Q: What surface does this 66-residue minibinder cover on its target, a bacterial MmcQ/YjbR family DNA-binding protein?

The target sequence is: MDKQQLLDYCLMKPGSEQDYQSDWQADRVRVAEKMFALIGEAYGRPVISLKCGIELAEQLRDRHAEIIPGYYLNKAHWNSVYLDGALPDSQFYQLIDISYQLVVAGLSKKKRQELGI

The starting binder is: SDDDEEAIDQASYAIGAAGRGPNDVTDEEIDAILSSVSNVPPSELRRLRSKLRRFLRDQQEEDAQQ

Co-folded model of the target and the binder:
Amino acid sequence: MDKQQLLDYCLMKPGSEQDYQSDWQADRVRVAEKMFALIGEAYGRPVISLKCGIELAEQLRDRHAEIIPGYYLNKAHWNSVYLDGALPDSQFYQLIDISYQLVVAGLSKKKRQELGI
Amino acid sequence: SDDDEEAIDQASYAIGAAGRGPNDVTDEEIDAILSSVSNVPPSELRRLRSKLRRFLRDQQEEDAQQ
Repeated sequence: MDKQQLLDYCLMKPGSEQDYQSDWQADRVRVAEKMFALIGEAYGRPVISLKCGIELAEQLRDRHAEIIPGYYLNKAHWNSVYLDGALPDSQFYQLIDISYQLVVAGLSKKKRQELGI
Repeated sequence: SDDDEEAIDQASYAIGAAGRGPNDVTDEEIDAILSSVSNVPPSELRRLRSKLRRFLRDQQEEDAQQ
């Protein structure tokens, strides 16, 4: 999976903003100042970290060796997905959609209206 | 709260990305990181620092084993 393709897909999400965090050596993607994607490294390999519901996160980790508990993040709410594994591109996009919708669902109605989402 | 979780997630990542473990950070360093990653008012720093230290003990030590 290509990092720039993942960033481009994230940035198509309404209200998304990306910045590079030099101290983290990672790209942070946020909506309403809340992270839904973080592209960095784990164990020397490139990863995208994404929010996921607790049960689905466990099921994904059980099914896919490429999906590990959120690296340096809350492991109940985050998974990290290796970019260099065998996971199909379509699954990366699906996981980004899930993360974005979880974060947006947690925003107030007022905040969603302010962002047009 | 969601704001607490956001601040703790970002601070945990900042500490881990710096190659620091739970026992390698001072209270002053934690307060600086929390202030930089979120709009945490100074009156909340002690409370969030305590939550972050518990989080680091429970969560980030697992990353060193993986």

A: It covers an aromatic and hydrophobic patch formed by target W24, M35, L38, Y72, L73 and W78, along with the basic R28, K34 and K75. Binder helix 1 lies across this patch, while helix 3 meets target Y43 and the loop from Y71 to K75. All structures and binding changes here are computed by a model, not measured.

Q: Does the binder substitution E6D hurt or help binding?

A: It is predicted to help, and becomes the best design so far. In helix 1, either acid rests against target K34 and hydrogen-bonds to the M35 backbone. The differences lie elsewhere: binder D2 reaches target G106 and binder V37 meets target W24, while binder D9 loses target L73 and N74, and binder Y13 loses target A26. The shorter side chain may let the binder settle differently while keeping negative charge near the lysine.

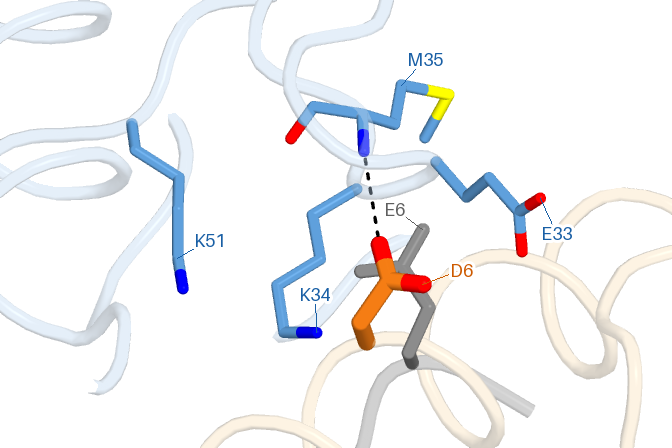
E6D near target E33, K34, M35 and K51, with the old side chain gray, the new one orange and target residues blue. Dashes in these pictures mark polar contacts in a single prediction; some don't hold up in repeat predictions, and the text doesn't count them.

Q: What does V37W do to target engagement?

A: It is predicted to weaken it, so V37 stays. This helix 2 valine touches target W24, and its backbone hydrogen-bonds to target R28. Tryptophan spreads over target Q21, D23 and W24 but loses that bond, which the added packing may not repay.

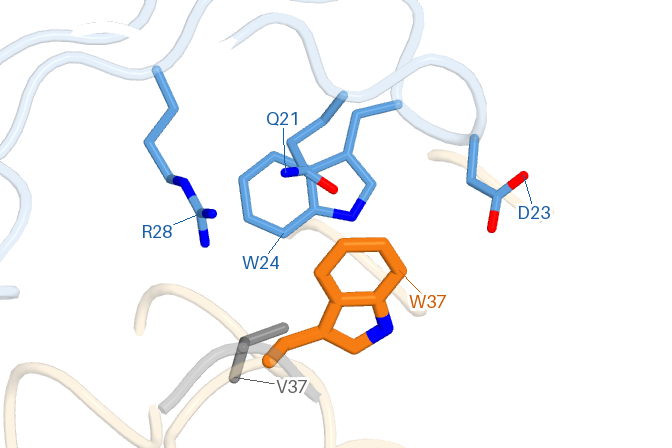
V37W beside target Q21, D23, W24 and R28.

Q: Is Q59E worth synthesizing for tighter binding?

A: Probably not; predicted binding is about the same, and Q59 stays. This helix 3 position trades a hydrogen bond to the target L73 backbone for a salt bridge with target K75, plausibly an even exchange.

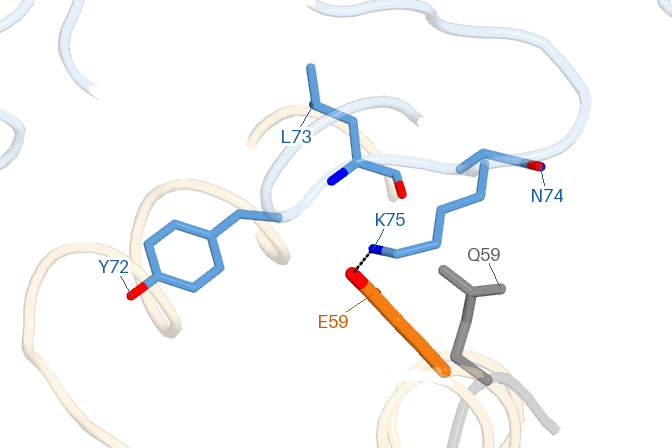
Q59E beside target Y72, L73, N74 and K75.

Q: Does Y13V help or hurt?

A: Neither, in the prediction, so it is not adopted here. In helix 1, valine keeps the tyrosine's packing against target W24, L38 and L73, but loses both packing and a backbone hydrogen bond with target Y72. Binder D9 regains target L73. A smaller hydrophobic group seems sufficient for this patch.

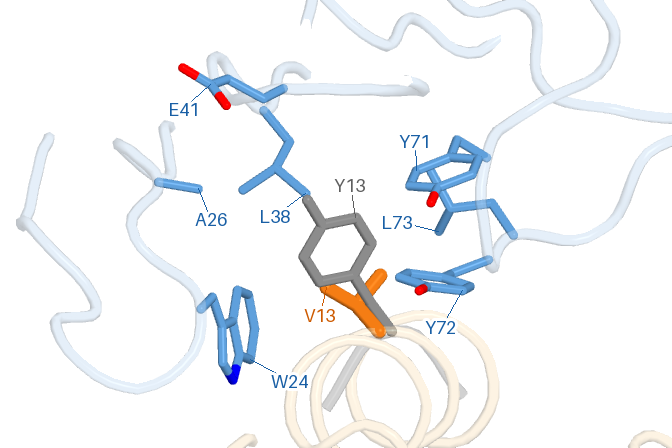
Y13V among target residues including W24, L38, Y72 and L73.

Q: What consequence does Q59N have for engagement?

A: Little change is expected, and Q59 remains. The shorter amide still hydrogen-bonds to the target L73 backbone, and also lies against target K75 and bonds to its backbone. These extra contacts bring no evident gain.

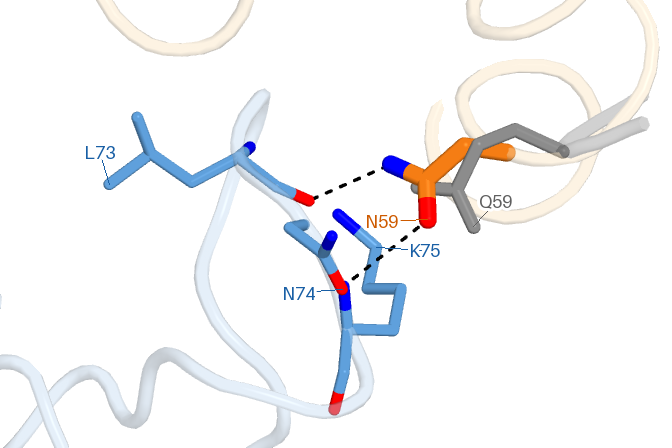
Q59N next to target L73, N74 and K75.

Q: Would E44K be worth making?

A: Probably not; modelled binding looks unchanged, so it is set aside. Neither side chain at this helix 3 position keeps in touch with the target. Elsewhere, binder F55, E62 and D63 pick up target L73, K75 and Y43 respectively, while binder G16 loses its backbone bond to target Y72.

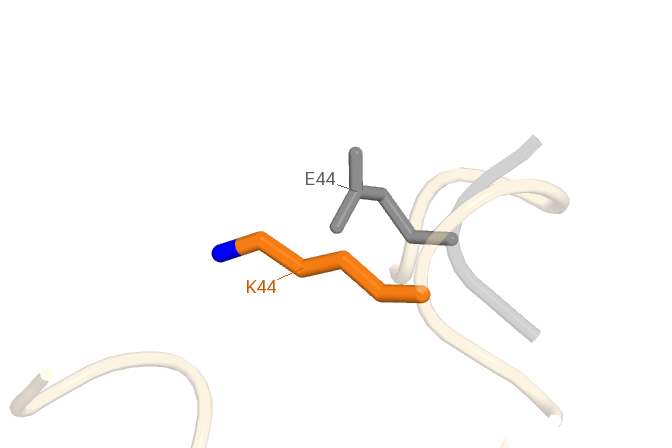
E44K, with no target residue near enough to show.

Q: Is N39T a help or a hindrance?

A: Neither, by the prediction, and N39 stays. The asparagine, in a binder loop, hydrogen-bonds to target E33, whereas threonine only grazes it. That bond appears to contribute little, as is common when water can take a partner's place.

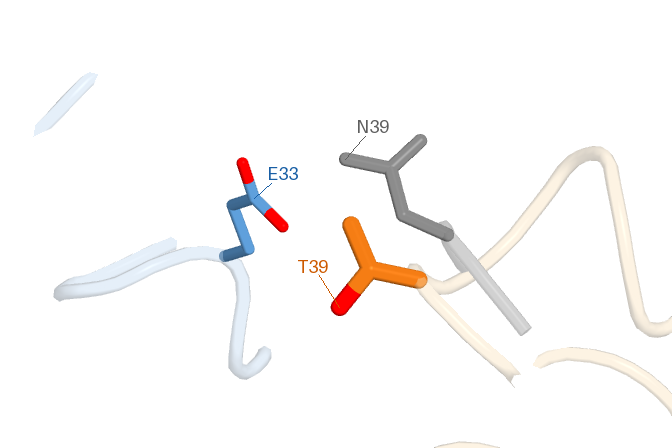
N39T near target E33.

Q: How does engagement respond to D9L+F55Y+Q59M?

A: It is predicted to be far weaker, and the variant is dropped. Binder L9 lies against target L73, N74 and W78 but cannot make the aspartate's hydrogen bond to W78. Binder position 55 switches from packing against target N74 to bonding with its backbone, and position 59 swaps its bond to the target L73 backbone for contact with Y72. Binder S12 and Y13 also lose their bonds to the target Y72 backbone, and binder A17 leaves target W24. Lost hydrogen bonding may explain the decline, but no single substitution can be blamed.

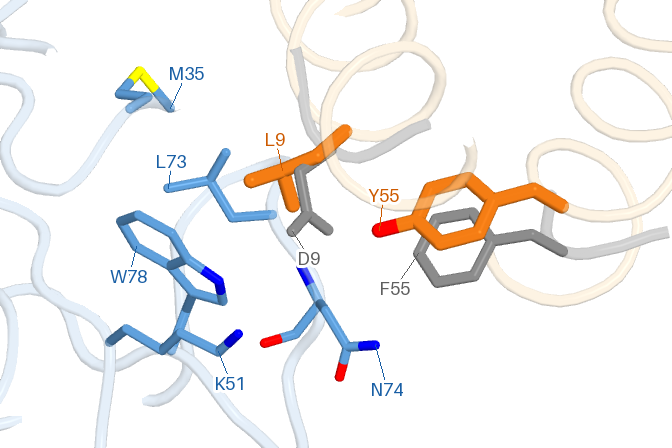
D9L+F55Y with target M35, K51, L73, N74 and W78.

Q: Is F55V worth synthesizing?

A: Likely yes; predicted binding improves, making E6D+F55V the best design so far. In helix 3, phenylalanine touches target N74, whereas valine touches L73. Binder D9 regains target L73 and its bond to the N74 backbone, and binder L56 meets target Y72. Against that, binder Y13 loses packing with target Y72 and L73, and binder G16 loses its bond to Y72. Less bulk may let the helices sit better around this target loop.

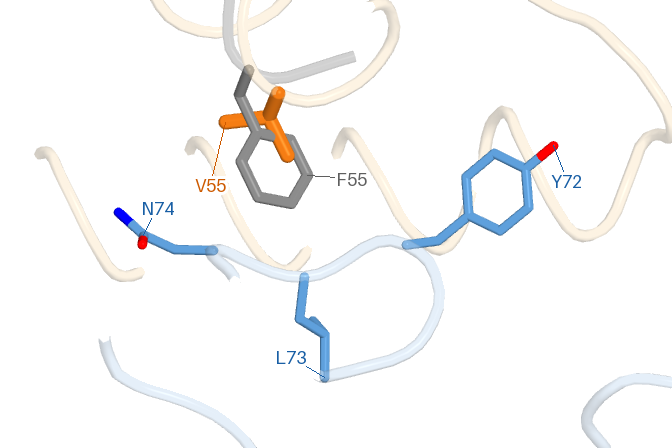
F55V near target Y72, L73 and N74, with the old binder laid onto the new pose.

Q: Does V37M hurt or help?

A: Neither is predicted, so V37 is kept. In the best design so far, this valine only brushes target W24, and the longer methionine does no more.

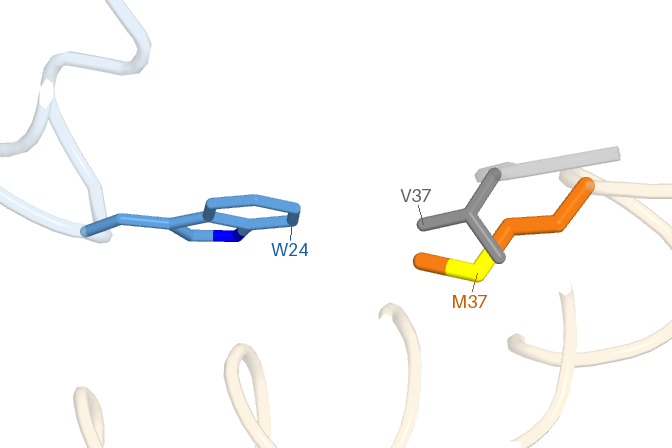
V37M beside target W24.

Q: What should I expect for engagement from D9K+Q10I+A14Y?

A: Far weaker predicted engagement, so the variant is discarded. Beforehand, binder D9 hydrogen-bonds to target W78 and the N74 backbone, binder Q10 bonds to target R28 while lying against W24 and M35, and binder A14 touches target W24. The variant cannot be placed reliably, so its contacts are unknown. Charge reversal, loss of the amide and crowding are all plausible causes that cannot be separated here.

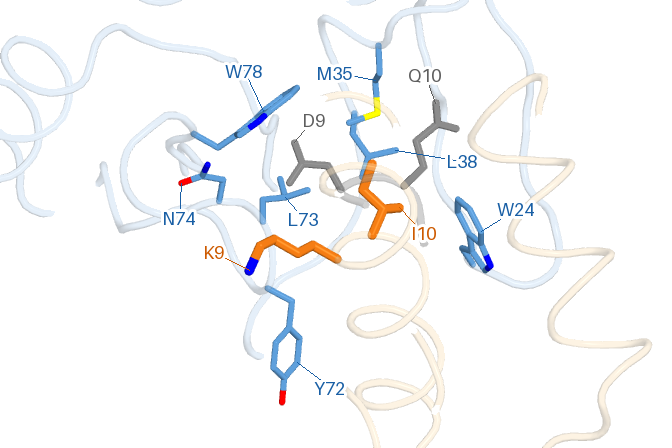
D9K+Q10I with target residues including W24, M35, N74 and W78.

Q: Does Y13V+V55G+E62Y merit synthesis for tighter binding?

A: Likely yes; it is predicted to bind better and becomes the best design so far. Binder V13 keeps target W24 and L38 and adds L73, while binder G55 gives up L73 and has no lasting contact. In helix 3, Y62 retains the glutamate's contact with target K75 and adds P69, a natural partner for an aromatic ring. Binder Q59 and Q66 lose packing against target Y71 and Y43 respectively. Y13V alone is neutral in an earlier background, but the gain here can only be assigned to the combination.

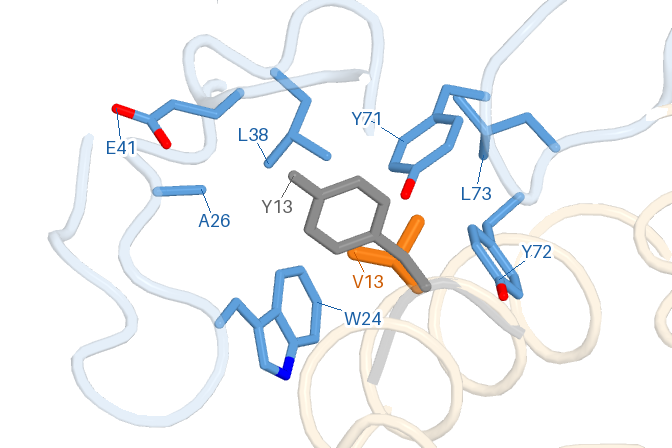
Y13V amid target residues including W24, L38, Y72 and L73.

Q: Does D6K help binding or hurt it?

A: It hurts in the prediction, so D6 stays. Aspartate rests against target K34 and bonds to the M35 backbone, while lysine merely skims target E33. Binder D3 also loses its salt bridge to target K34, and binder D9 and Q10 lose packing against target W78 and M35 respectively. Repulsion from K34 may loosen this end of helix 1.

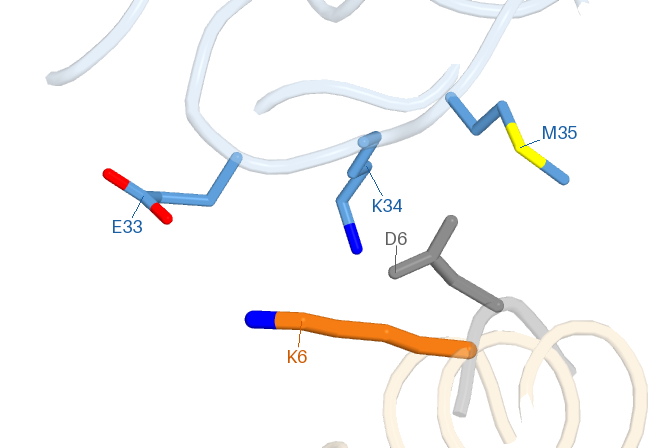
D6K near target E33, K34 and M35.

Q: What follows for engagement from D63N?

A: Probably no change in modelled engagement, and D63 is retained. In helix 3, asparagine keeps the hydrogen bond to target Y43 and adds a bond to Y72. Binder Q59 gains target Y71, and binder Y62 and Q66 gain target Y43. The negative charge here seems dispensable.

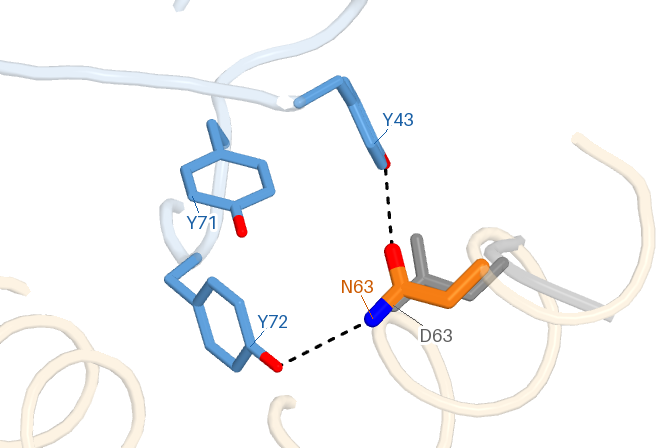
D63N beside target Y43, Y71 and Y72.

Q: Is D63E worth making?

A: Probably not; computed binding is about the same, so D63 stays. Glutamate preserves the hydrogen bond to target Y43 and also leans against it. Keeping that bond may be why all three side chains fare alike.

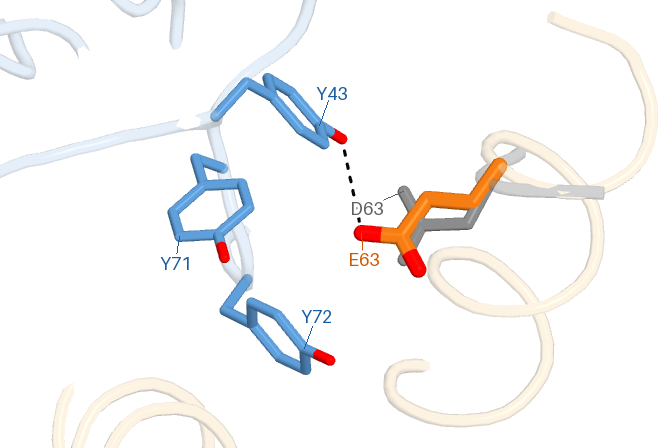
D63E beside target Y43, Y71 and Y72.

Q: Does D58K hurt or help?

A: Neither, according to the prediction, and it is not carried forward. Both residues at this helix 3 position make only glancing contact with target K75, perhaps too little for charge to matter. Binder Y62 gains target Y43 without evident benefit.

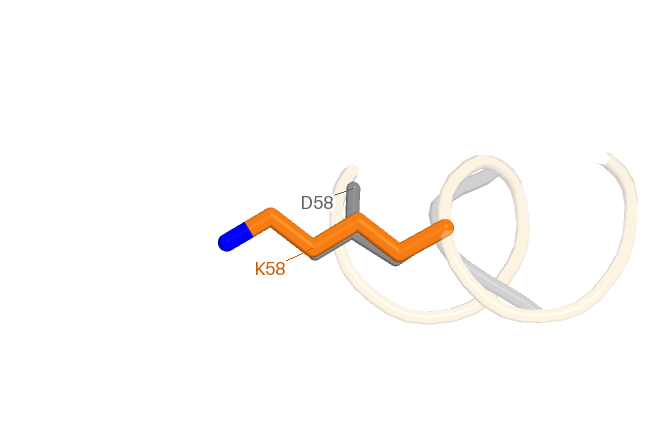
D58K, with no target residue close enough to draw.

Q: How does D3S+D9Y+Q59F affect engagement?

A: Predicted engagement is far weaker, and the variant is rejected. Beforehand, binder D3 forms a salt bridge with target K34, binder D9 bonds to target W78 and the N74 backbone, and binder Q59 bonds to target Y43, K75 and the Y72 backbone. No dependable bound arrangement emerges afterwards. Removing charges and putting large rings at polar sites probably disrupts this network, though each substitution's share is unknown.

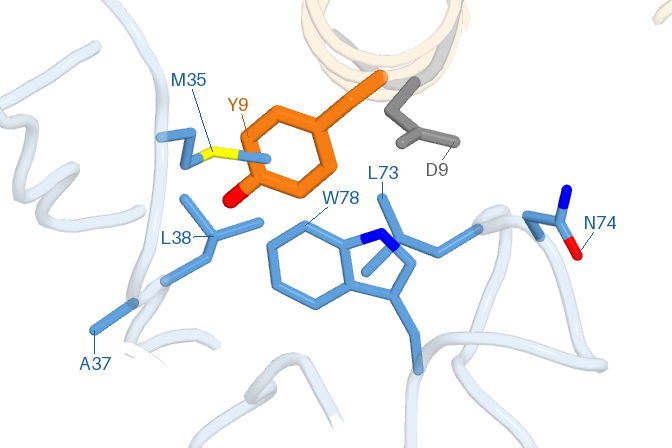
D9Y near target residues including L73, N74 and W78, with the variant laid onto the earlier design's pose.

Q: Which design is best overall?

A: The one carrying E6D+Y13V+F55G+E62Y relative to the start. It is predicted to bind far better than the starting binder, and its interface is modelled with confidence.

Its sequence is: SDDDEDAIDQASVAIGAAGRGPNDVTDEEIDAILSSVSNVPPSELRRLRSKLRRGLRDQQEYDAQQ

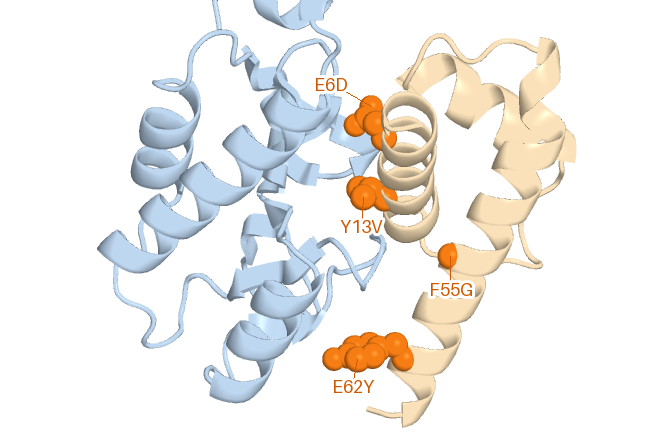
The final complex, with the target pale blue, the binder pale orange and side chains that differ from the start as orange spheres.

Q: What does this target want from a binder?

A: The predictions favor a helix 1 that combines polar anchors with compact hydrophobic groups. Binder D3 and D6 supply acids near target K34, with aspartate preferred to glutamate at position 6. Binder D9 hydrogen-bonds to target W78 and the N74 backbone, Q10 to target R28, and S12 to the target Y72 backbone. Binder V13, A14 and A17 cover target W24, with the valine also reaching L38 and L73.

On helix 3, the favored designs have a small residue at 55 and leucine at 56 against target Y72. The best also has Q59 bonding to the target loops, a hydrogen-bonding residue at 63 for target Y43, and Y62 against target P69 and K75, although that tyrosine is never assessed alone.

The predictions argue against lysine at binder position 6 and tryptophan at 37. They also suggest caution with binder D9: every variant replacing it fares far worse, though always alongside other substitutions. The swaps at peripheral binder positions 39, 44 and 58 make little predicted difference.